Antibody recognition of a helix-turn-helix regulator

An aspartate near the end of a helix sits at the center of this site on a helix-turn-helix transcriptional regulator from Actinomycetes, facing the third heavy-chain loop of an antibody Fv. Every structure and binding effect described here is computed, and none is measured.

Target sequence: MARKLLRLPFDGNRLRAAREDAGYRQQDLADLCTEQGTPVSRFQVVRAESGKYMPQLEVLEAFVRALNVEIDDLLTPRDAIKSECAR

Starting design: VH: EVQLVQSGAEVKKPGESLKISCKGSGYSFTSRNLGWVRQMPGKGLEWMGDINPRDSFSTYSEKFKVQVTISADKSISTAYLQWSSLKASDTAMYYCARLPDRRFFKTGNNFKYWGQGTLVTVSS VL: DIVMTQTPLSLSVTPGQPASISCRSSQSLVSSDRSTFVHWYLQKPGQSPQLLIYKVSNRASGVPDRFSGSGSGTDFTLKISRVEAEDVGVYYCSQKFDLQRTFGQGTKVEIK

Computed backbone of the complex, before any changes:
Amino acid sequence: MARKLLRLPFDGNRLRAAREDAGYRQQDLADLCTEQGTPVSRFQVVRAESGKYMPQLEVLEAFVRALNVEIDDLLTPRDAIKSECAR
Amino acid sequence: EVQLVQSGAEVKKPGESLKISCKGSGYSFTSRNLGWVRQMPGKGLEWMGDINPRDSFSTYSEKFKVQVTISADKSISTAYLQWSSLKASDTAMYYCARLPDRRFFKTGNNFKYWGQGTLVTVSS
Amino acid sequence: DIVMTQTPLSLSVTPGQPASISCRSSQSLVSSDRSTFVHWYLQKPGQSPQLLIYKVSNRASGVPDRFSGSGSGTDFTLKISRVEAEDVGVYYCSQKFDLQRTFGQGTKVEIK
Repeated sequence: MARKLLRLPFDGNRLRAAREDAGYRQQDLADLCTEQGTPVSRFQVVRAESGKYMPQLEVLEAFVRALNVEIDDLLTPRDAIKSECAR
Repeated sequence: EVQLVQSGAEVKKPGESLKISCKGSGYSFTSRNLGWVRQMPGKGLEWMGDINPRDSFSTYSEKFKVQVTISADKSISTAYLQWSSLKASDTAMYYCARLPDRRFFKTGNNFKYWGQGTLVTVSS
Repeated sequence: DIVMTQTPLSLSVTPGQPASISCRSSQSLVSSDRSTFVHWYLQKPGQSPQLLIYKVSNRASGVPDRFSGSGSGTDFTLKISRVEAEDVGVYYCSQKFDLQRTFGQGTKVEIK
């Protein structure tokens, strides 16, 4: 049976979509986060968007703030998670 | 519906300070960024800057970044454009504008909603 | 800054005839990690600007289908298939690429 997720169901494709719709290159988002007080490299943006790892919460909060989105906008929809992890 | 209502026309002298406002209604004020756009008499549109009203962080046009201050007071759903010392060349119409509603992140970061404009006249 | 250059700057059109406005950017607006943010606005006499076309070719809500946008790279075009009296005003292209936004200088469209 699938193990319950231990962290937020971050969706890197949603981050990419939000960043692109803001008109930011990956470096622009990193620079904006850094200017707002959370050091973020372009590499961290690239890795987050790849979907291969969950960004640290501080970095995720920096993305939310810089993009002026809600945290839920960057997460896999609850129904999709619930269906996959049904228990 | 979404409305942006700007403060009334201003007649000022060079060297005076000024703060004009843009009140947003019909949506959660902090949910979308606002921009300011200048139009000098008989001229085209010029982007001045955007503000994220959630934390008042502003991104300025390089041309305007030392000339004006963009701010917001989210408790009253209002953004501001401010000069510390007006010049005759600041005579213009000033618009506030808002991004479209965020739907599937496919908006293209355009200005869908516009205020009615605030005419600022700085006479010599 | 990216300069957006519109041609013509003024256009006098017989009602019912087509119109075409060109907008050229000082550098390519193509990016591997985002779409092209070129938008068109109309400012009717005495009014605030209004959005017509966003992301090169998408009509904004309520915009008649006689308006169309196209282009890529550095060259973008707004077309009006049949100009009507209500289409009079100044048309602006705009871009958002490097955290900055710039507008073209505007094209005044009038009826002769």

The prefixes H: and L: mark the antibody's heavy and light chains, each numbered sequentially, and target residues have no prefix. At the outset, CDR-H3 surrounds that aspartate, Asp21, while CDR-H1 and CDR-H2 hydrogen-bond to Asn68. The light chain covers the stretch from Arg19 to Asp28. Each candidate derives from the current lead, initially the starting design.

H:F105R with H:K106H, both in CDR-H3, scores far below the current lead. H:Phe105 lies against Ala17, Ala18, Asp21, Val69 and Asp73, whereas H:Lys106 only grazes Asp21. A charge may suit this partly nonpolar patch poorly, but the candidate cannot be placed reliably, so its contacts are unknown.

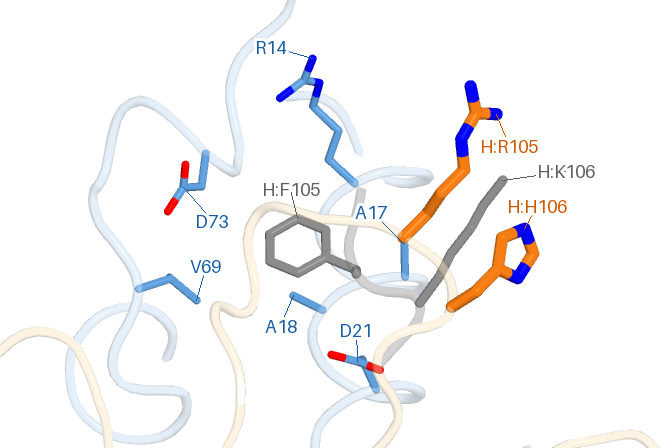
H:F105R and H:K106H are overlaid on the earlier pose near Ala18, Asp21 and Val69, with old side chains gray, new ones orange and target residues blue. Each close-up shows one of several predicted models, with close polar atoms joined by dashes; the description keeps to bonds found in a majority of the models.

The pair H:G108E and L:F37N is strongly disfavored by the calculation. The glycine backbone bonds to Asp21, and the CDR-L1 phenylalanine covers Glu20, Asp21 and Gly23. No dependable pose emerges. Placing a carboxylate beside Asp21 is one plausible cost, and shortening the light-chain side chain is another.

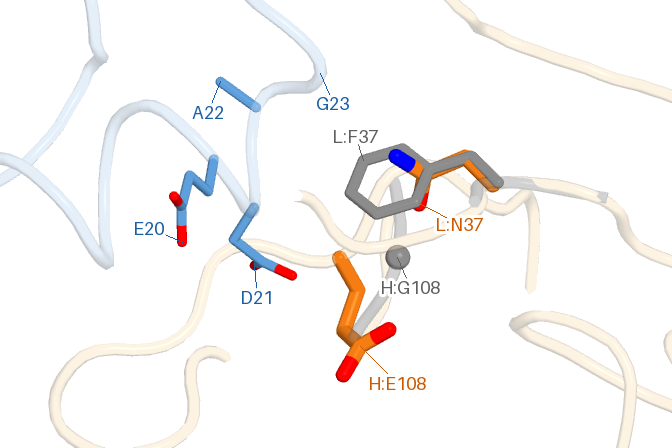
L:F37N and H:G108E are superimposed on the earlier pose beside Glu20, Asp21 and Gly23.

L:F37R with L:F97Q scores about level with the current lead and is not kept. Arginine still rests on Glu20 and adds a bond to its backbone, while glutamine in CDR-L3 remains peripheral. The pose shifts and L:Asp33 loses its bonds to Arg19, perhaps offsetting the gain.

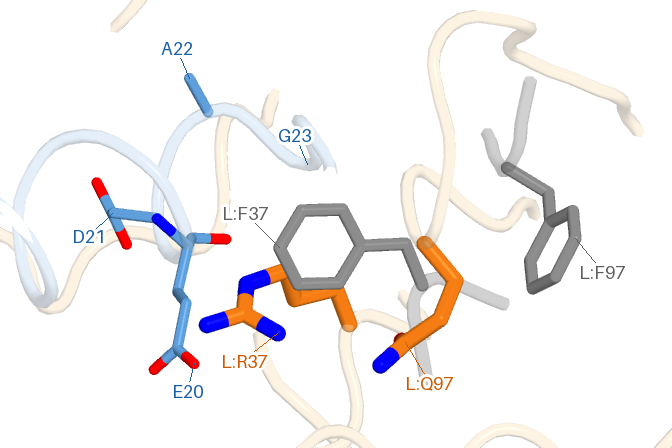
L:F37R and L:F97Q appear with Glu20, Asp21 and Gly23.

In CDR-H2, H:P53H with H:R54N scores far below the current lead. The proline hardly reaches Asn68, but H:Arg54 bonds to Asn68 and the Val69 backbone and forms a salt bridge with Glu70. Asparagine lacks that reach and charge, a possible explanation, though the new pose is uncertain.

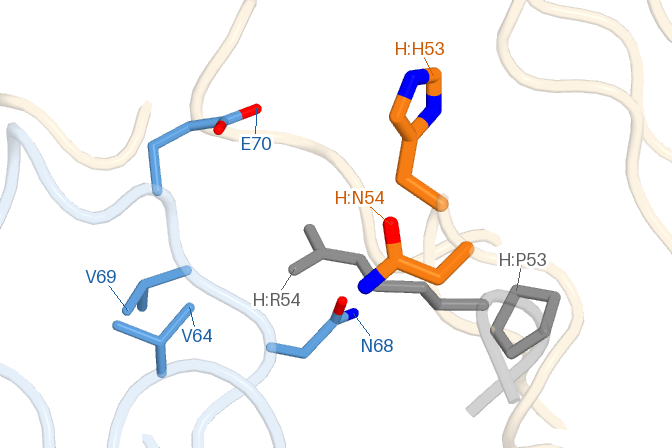
H:R54N and H:P53H are shown near Asn68, Val69 and Glu70.

The calculation disfavors H:R54S combined with L:F97M. Serine merely brushes Asn68, giving up the arginine's hydrogen bonds and salt bridge. Methionine scarcely meets Gly23, and L:Leu99 loses contact with Asp28. The missing arginine seems the likeliest cost, although the swaps are not separated.

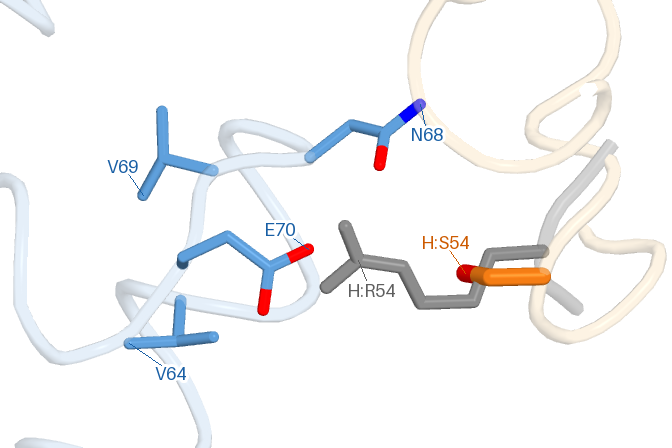
H:R54S is shown with Asn68, Val69 and Glu70.

A candidate carrying H:P53G and L:D33L scores far below the current lead. In CDR-L1, L:Asp33 pairs with Arg19 and bonds to the Gln26 backbone, roles a leucine side chain cannot fill. Glycine may also loosen CDR-H2. Without a trustworthy pose, both explanations remain conjecture.

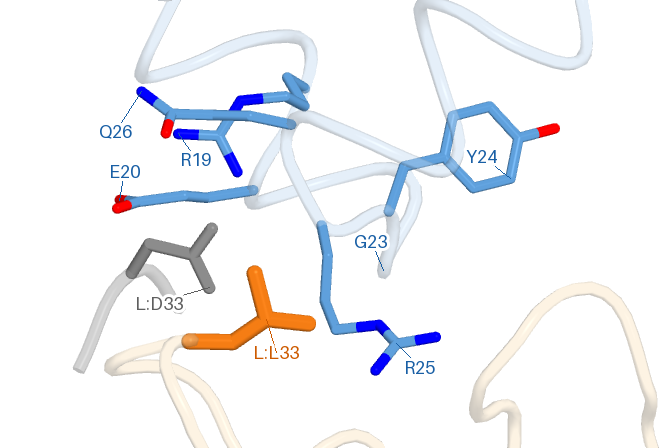
L:D33L appears among Arg19, Arg25 and Gln26.

Together, H:T107N and H:G108S are heavily disfavored. Both original residues hold Asp21 through their backbones, and the threonine adds its hydroxyl. The candidate has no reliable placement, but this turn may have little room for larger side chains.

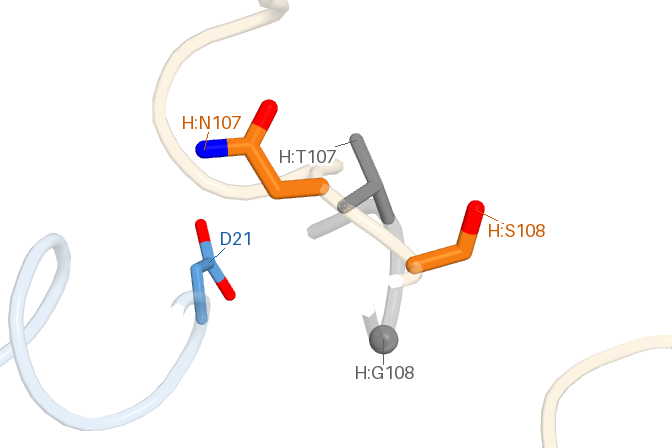
H:T107N and H:G108S are drawn beside Asp21.

H:S31H with L:D33E scores much like the current lead, which stays. Histidine in CDR-H1 bonds to Glu70, where serine only skimmed Asn68. Glutamate preserves the Arg19 salt bridge and reaches Arg42 as well. These added polar contacts bring no clear predicted benefit.

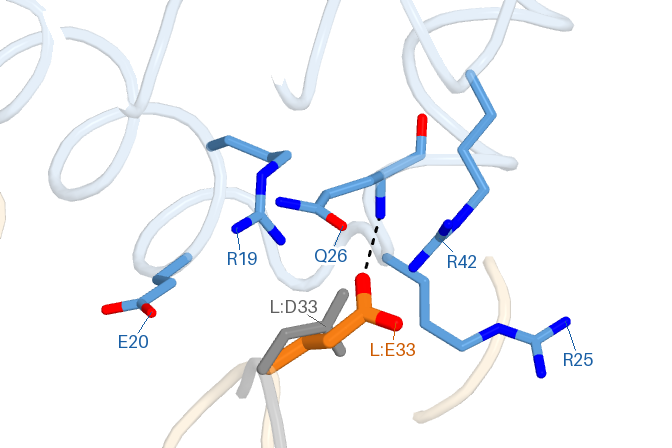
L:D33E is shown with Arg19, Arg25, Gln26 and Arg42.

H:D55I with L:F97Y scores far above the current lead. Isoleucine in CDR-H2 trades a salt bridge with Arg65 for packing against Gln36 and Arg65. Tyrosine settles against Arg25, where phenylalanine made only glancing contacts with Gly23 and Asp28, and H:Asn109 gains a backbone bond to Asp21. Long polar side chains offer hydrocarbon stems, and covering them may explain the gain. Both swaps are carried forward, their separate shares unknown.

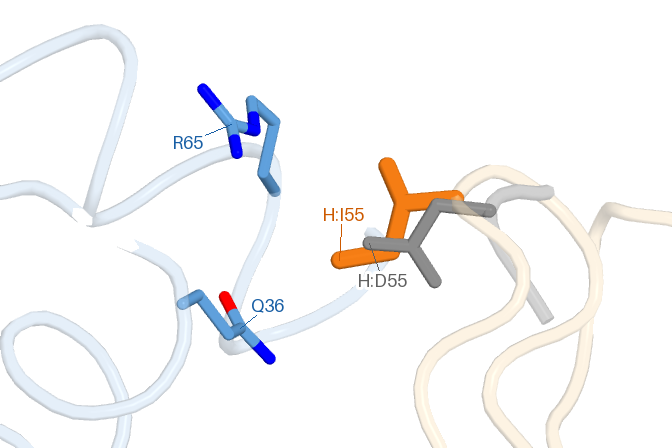
H:D55I is drawn with Gln36 and Arg65.

The combination of H:N109R and L:K96R is strongly disfavored against this new lead. H:Asn109 fits against Ala22 and bonds to its backbone, while its replacement pairs with Asp21 and reaches the Leu67 backbone. L:Arg96 bonds to the Asp21 backbone, where lysine had little contact. The pose shifts, costing H:Arg54 its Glu70 salt bridge and H:Phe57 much of its packing, which suggests that central bulk displaces the periphery.

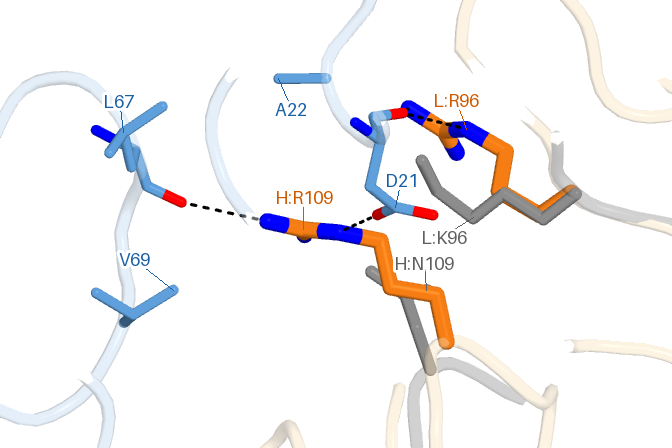
H:N109R and L:K96R appear near Asp21, Ala22 and Leu67, with the old binder overlaid on the new pose.

H:R54D plus H:N109W scores far below the current lead. Aspartate puts a like charge where arginine paired with Glu70, and tryptophan puts a large ring where asparagine met Asp21 and Ala22. Repulsion and crowding are both plausible, but no credible pose is available to check them.

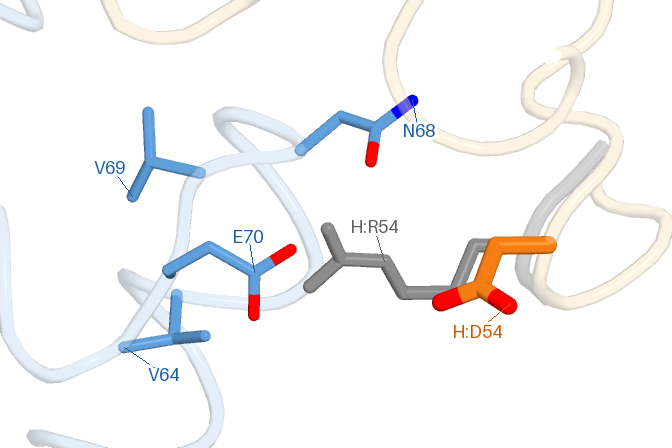
H:R54D is overlaid on the earlier pose near Asn68, Val69 and Glu70.

H:K106P with H:N109G is favored by the calculation. Proline exchanges the lysine's backbone bond to Asp21 for packing against Ala17, Glu20 and Asp21. Glycine gives up Ala22 but retains its backbone bond to Asp21. Around them, H:Arg32 and H:Arg102 gain salt bridges to Asp21 and H:Gly108 bonds to the Glu20 backbone, while H:Phe105 leaves Ala17, Ala18 and Asp21. The smaller residues apparently let the loop reseat around the aspartate, and this candidate becomes the current lead.

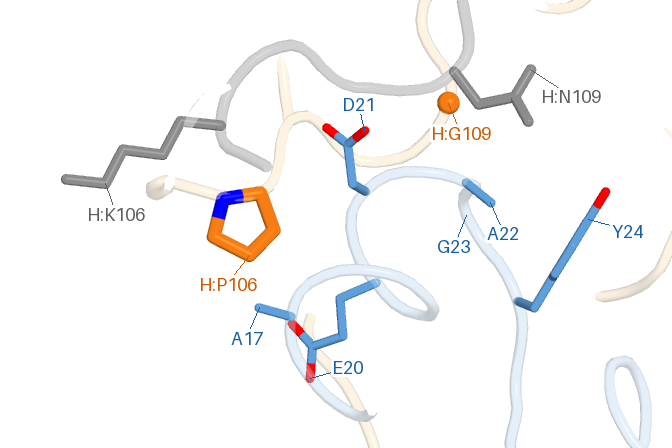
H:N109G and H:K106P are shown with Ala17, Glu20, Asp21 and Ala22.

The calculation is about neutral on H:S31H with L:F37Y, and neither swap is kept. Histidine makes only faint contact this time. Tyrosine preserves the ring's packing on Glu20 and Gly23 and adds a bond to the Tyr24 backbone, but H:Arg102 loses its Asp21 salt bridge, possibly an even trade.

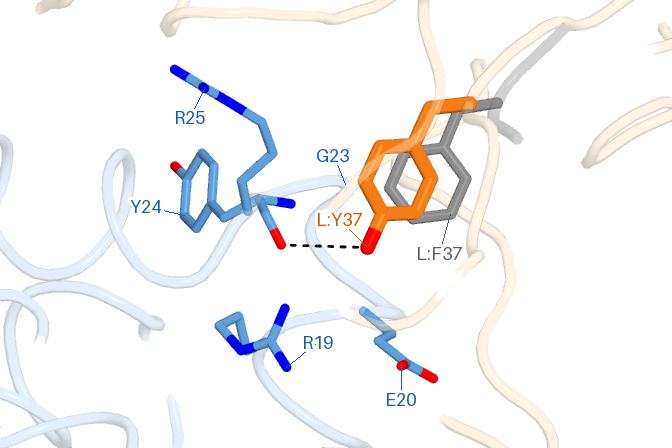
L:F37Y appears beside Glu20, Gly23 and Tyr24.

H:I55L with H:T107S roughly ties with the current lead, which stands. Leucine keeps the Arg65 packing without Gln36, and serine reproduces the threonine's bonds to Asp21. The hydroxyl therefore seems more useful than the methyl group.

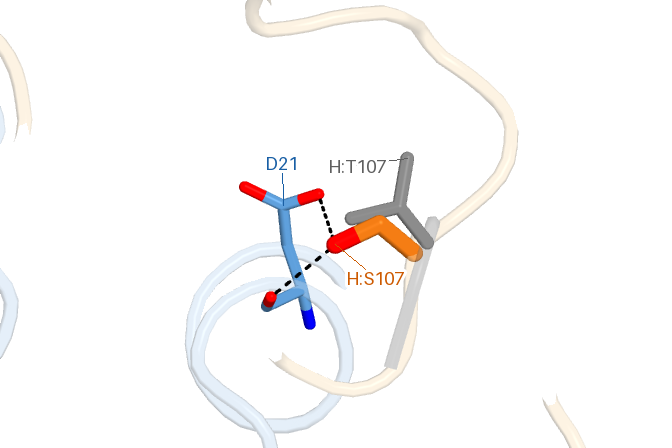
H:T107S is drawn next to Asp21.

With H:F57R and L:L99I, the candidate scores far below the current lead. H:Phe57 spans Leu32, Glu35 and Gln36, whereas arginine keeps Leu32 and forms a salt bridge with Glu35. Isoleucine in CDR-L3 keeps Tyr24 but exchanges Asp28 and Leu32 for Gly23. The pose moves and the Asp21 salt bridges vanish, so the original hydrophobic pair may help position the whole antibody.

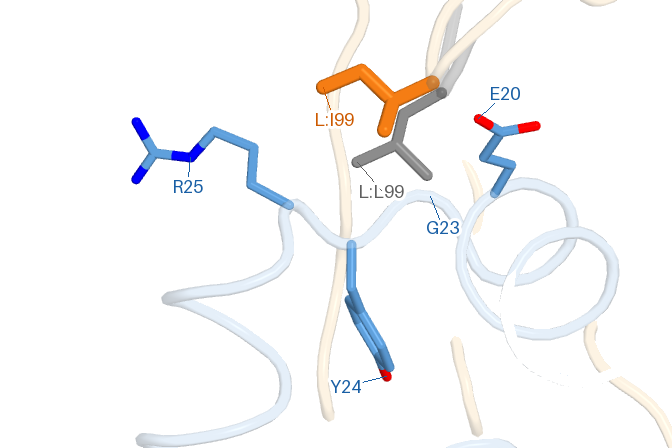
L:L99I appears near Gly23 and Tyr24, with the old binder superimposed on the new pose.

H:R54K with L:D98E scores on a par with the current lead and is set aside. Lysine maintains the Glu70 salt bridge, consistent with a preference for positive charge there. Glutamate turns a marginal CDR-L3 position into a partner for Arg25 and Asp28, with no evident net gain.

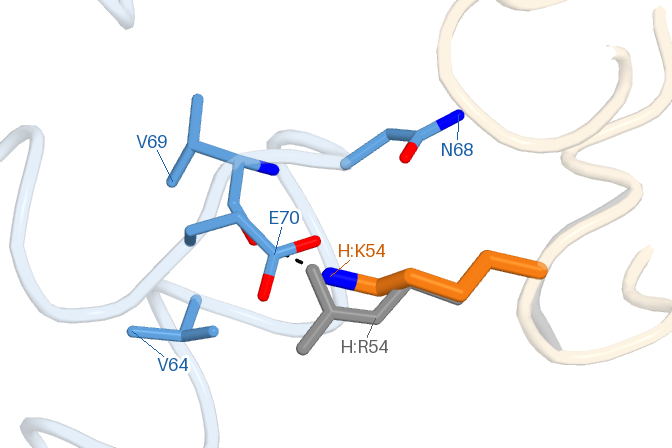
H:R54K is shown beside Asn68, Val69 and Glu70.

H:P106T with H:T107S is neither favored nor disfavored, leaving the current lead in place. Threonine replaces the proline's packing with a backbone bond to Asp21, and serine keeps the existing bonds. H:Phe105 returns to Ala17, Ala18 and Asp21, which may compensate for the proline.

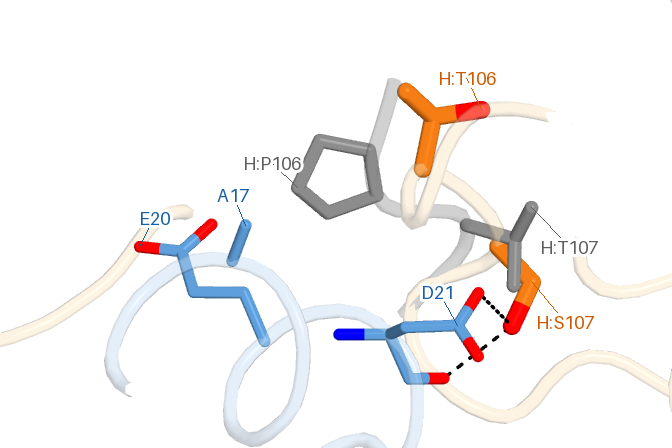
H:T107S and H:P106T appear with Ala17, Glu20 and Asp21.

The best design overall carries H:D55I, H:K106P, H:N109G and L:F97Y. It scores far above the start, and its interface is predicted with confidence.

Final design: VH: EVQLVQSGAEVKKPGESLKISCKGSGYSFTSRNLGWVRQMPGKGLEWMGDINPRISFSTYSEKFKVQVTISADKSISTAYLQWSSLKASDTAMYYCARLPDRRFFPTGGNFKYWGQGTLVTVSS VL: DIVMTQTPLSLSVTPGQPASISCRSSQSLVSSDRSTFVHWYLQKPGQSPQLLIYKVSNRASGVPDRFSGSGSGTDFTLKISRVEAEDVGVYYCSQKYDLQRTFGQGTKVEIK

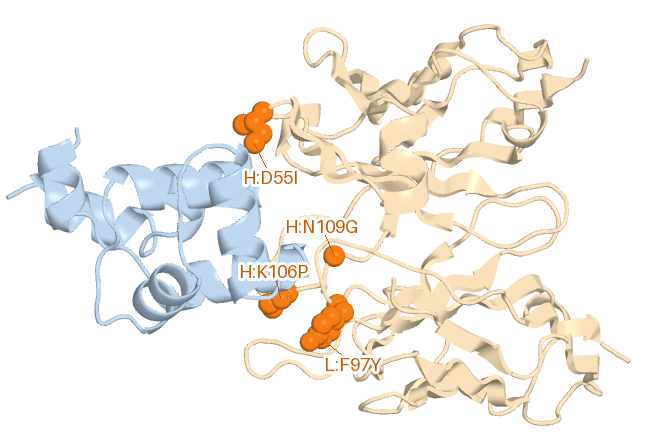
The final complex shows the target in pale blue and the binder in pale orange, with side chains changed from the start as orange spheres.

The predictions favor a binder that wraps Asp21 in a compact CDR-H3, with a small hydroxyl residue at H:107, glycines at H:108 and H:109, and countercharge from H:Arg32 and H:Arg102. Either H:Pro106 or H:Phe105 can cover the neighboring Ala17. H:Asn33 and H:Asn52 bond to Asn68, though neither is varied, and arginine or lysine at H:54 meets Glu70.

Around this polar center, the predictions favor packing: isoleucine or leucine at H:55, phenylalanine at H:57, tyrosine at L:97 and leucine at L:99. An acidic residue suits L:33, and an aromatic ring or arginine suits L:37. Because the swaps come in pairs, each preference is an inference. The changes to avoid appear to be added bulk from H:107 to H:109, loss of the proline at H:53 or the positive charge at H:54, and arginine in place of H:Phe57 or H:Phe105. An extra salt bridge is no assurance of stronger predicted binding, especially when the pose shifts with it.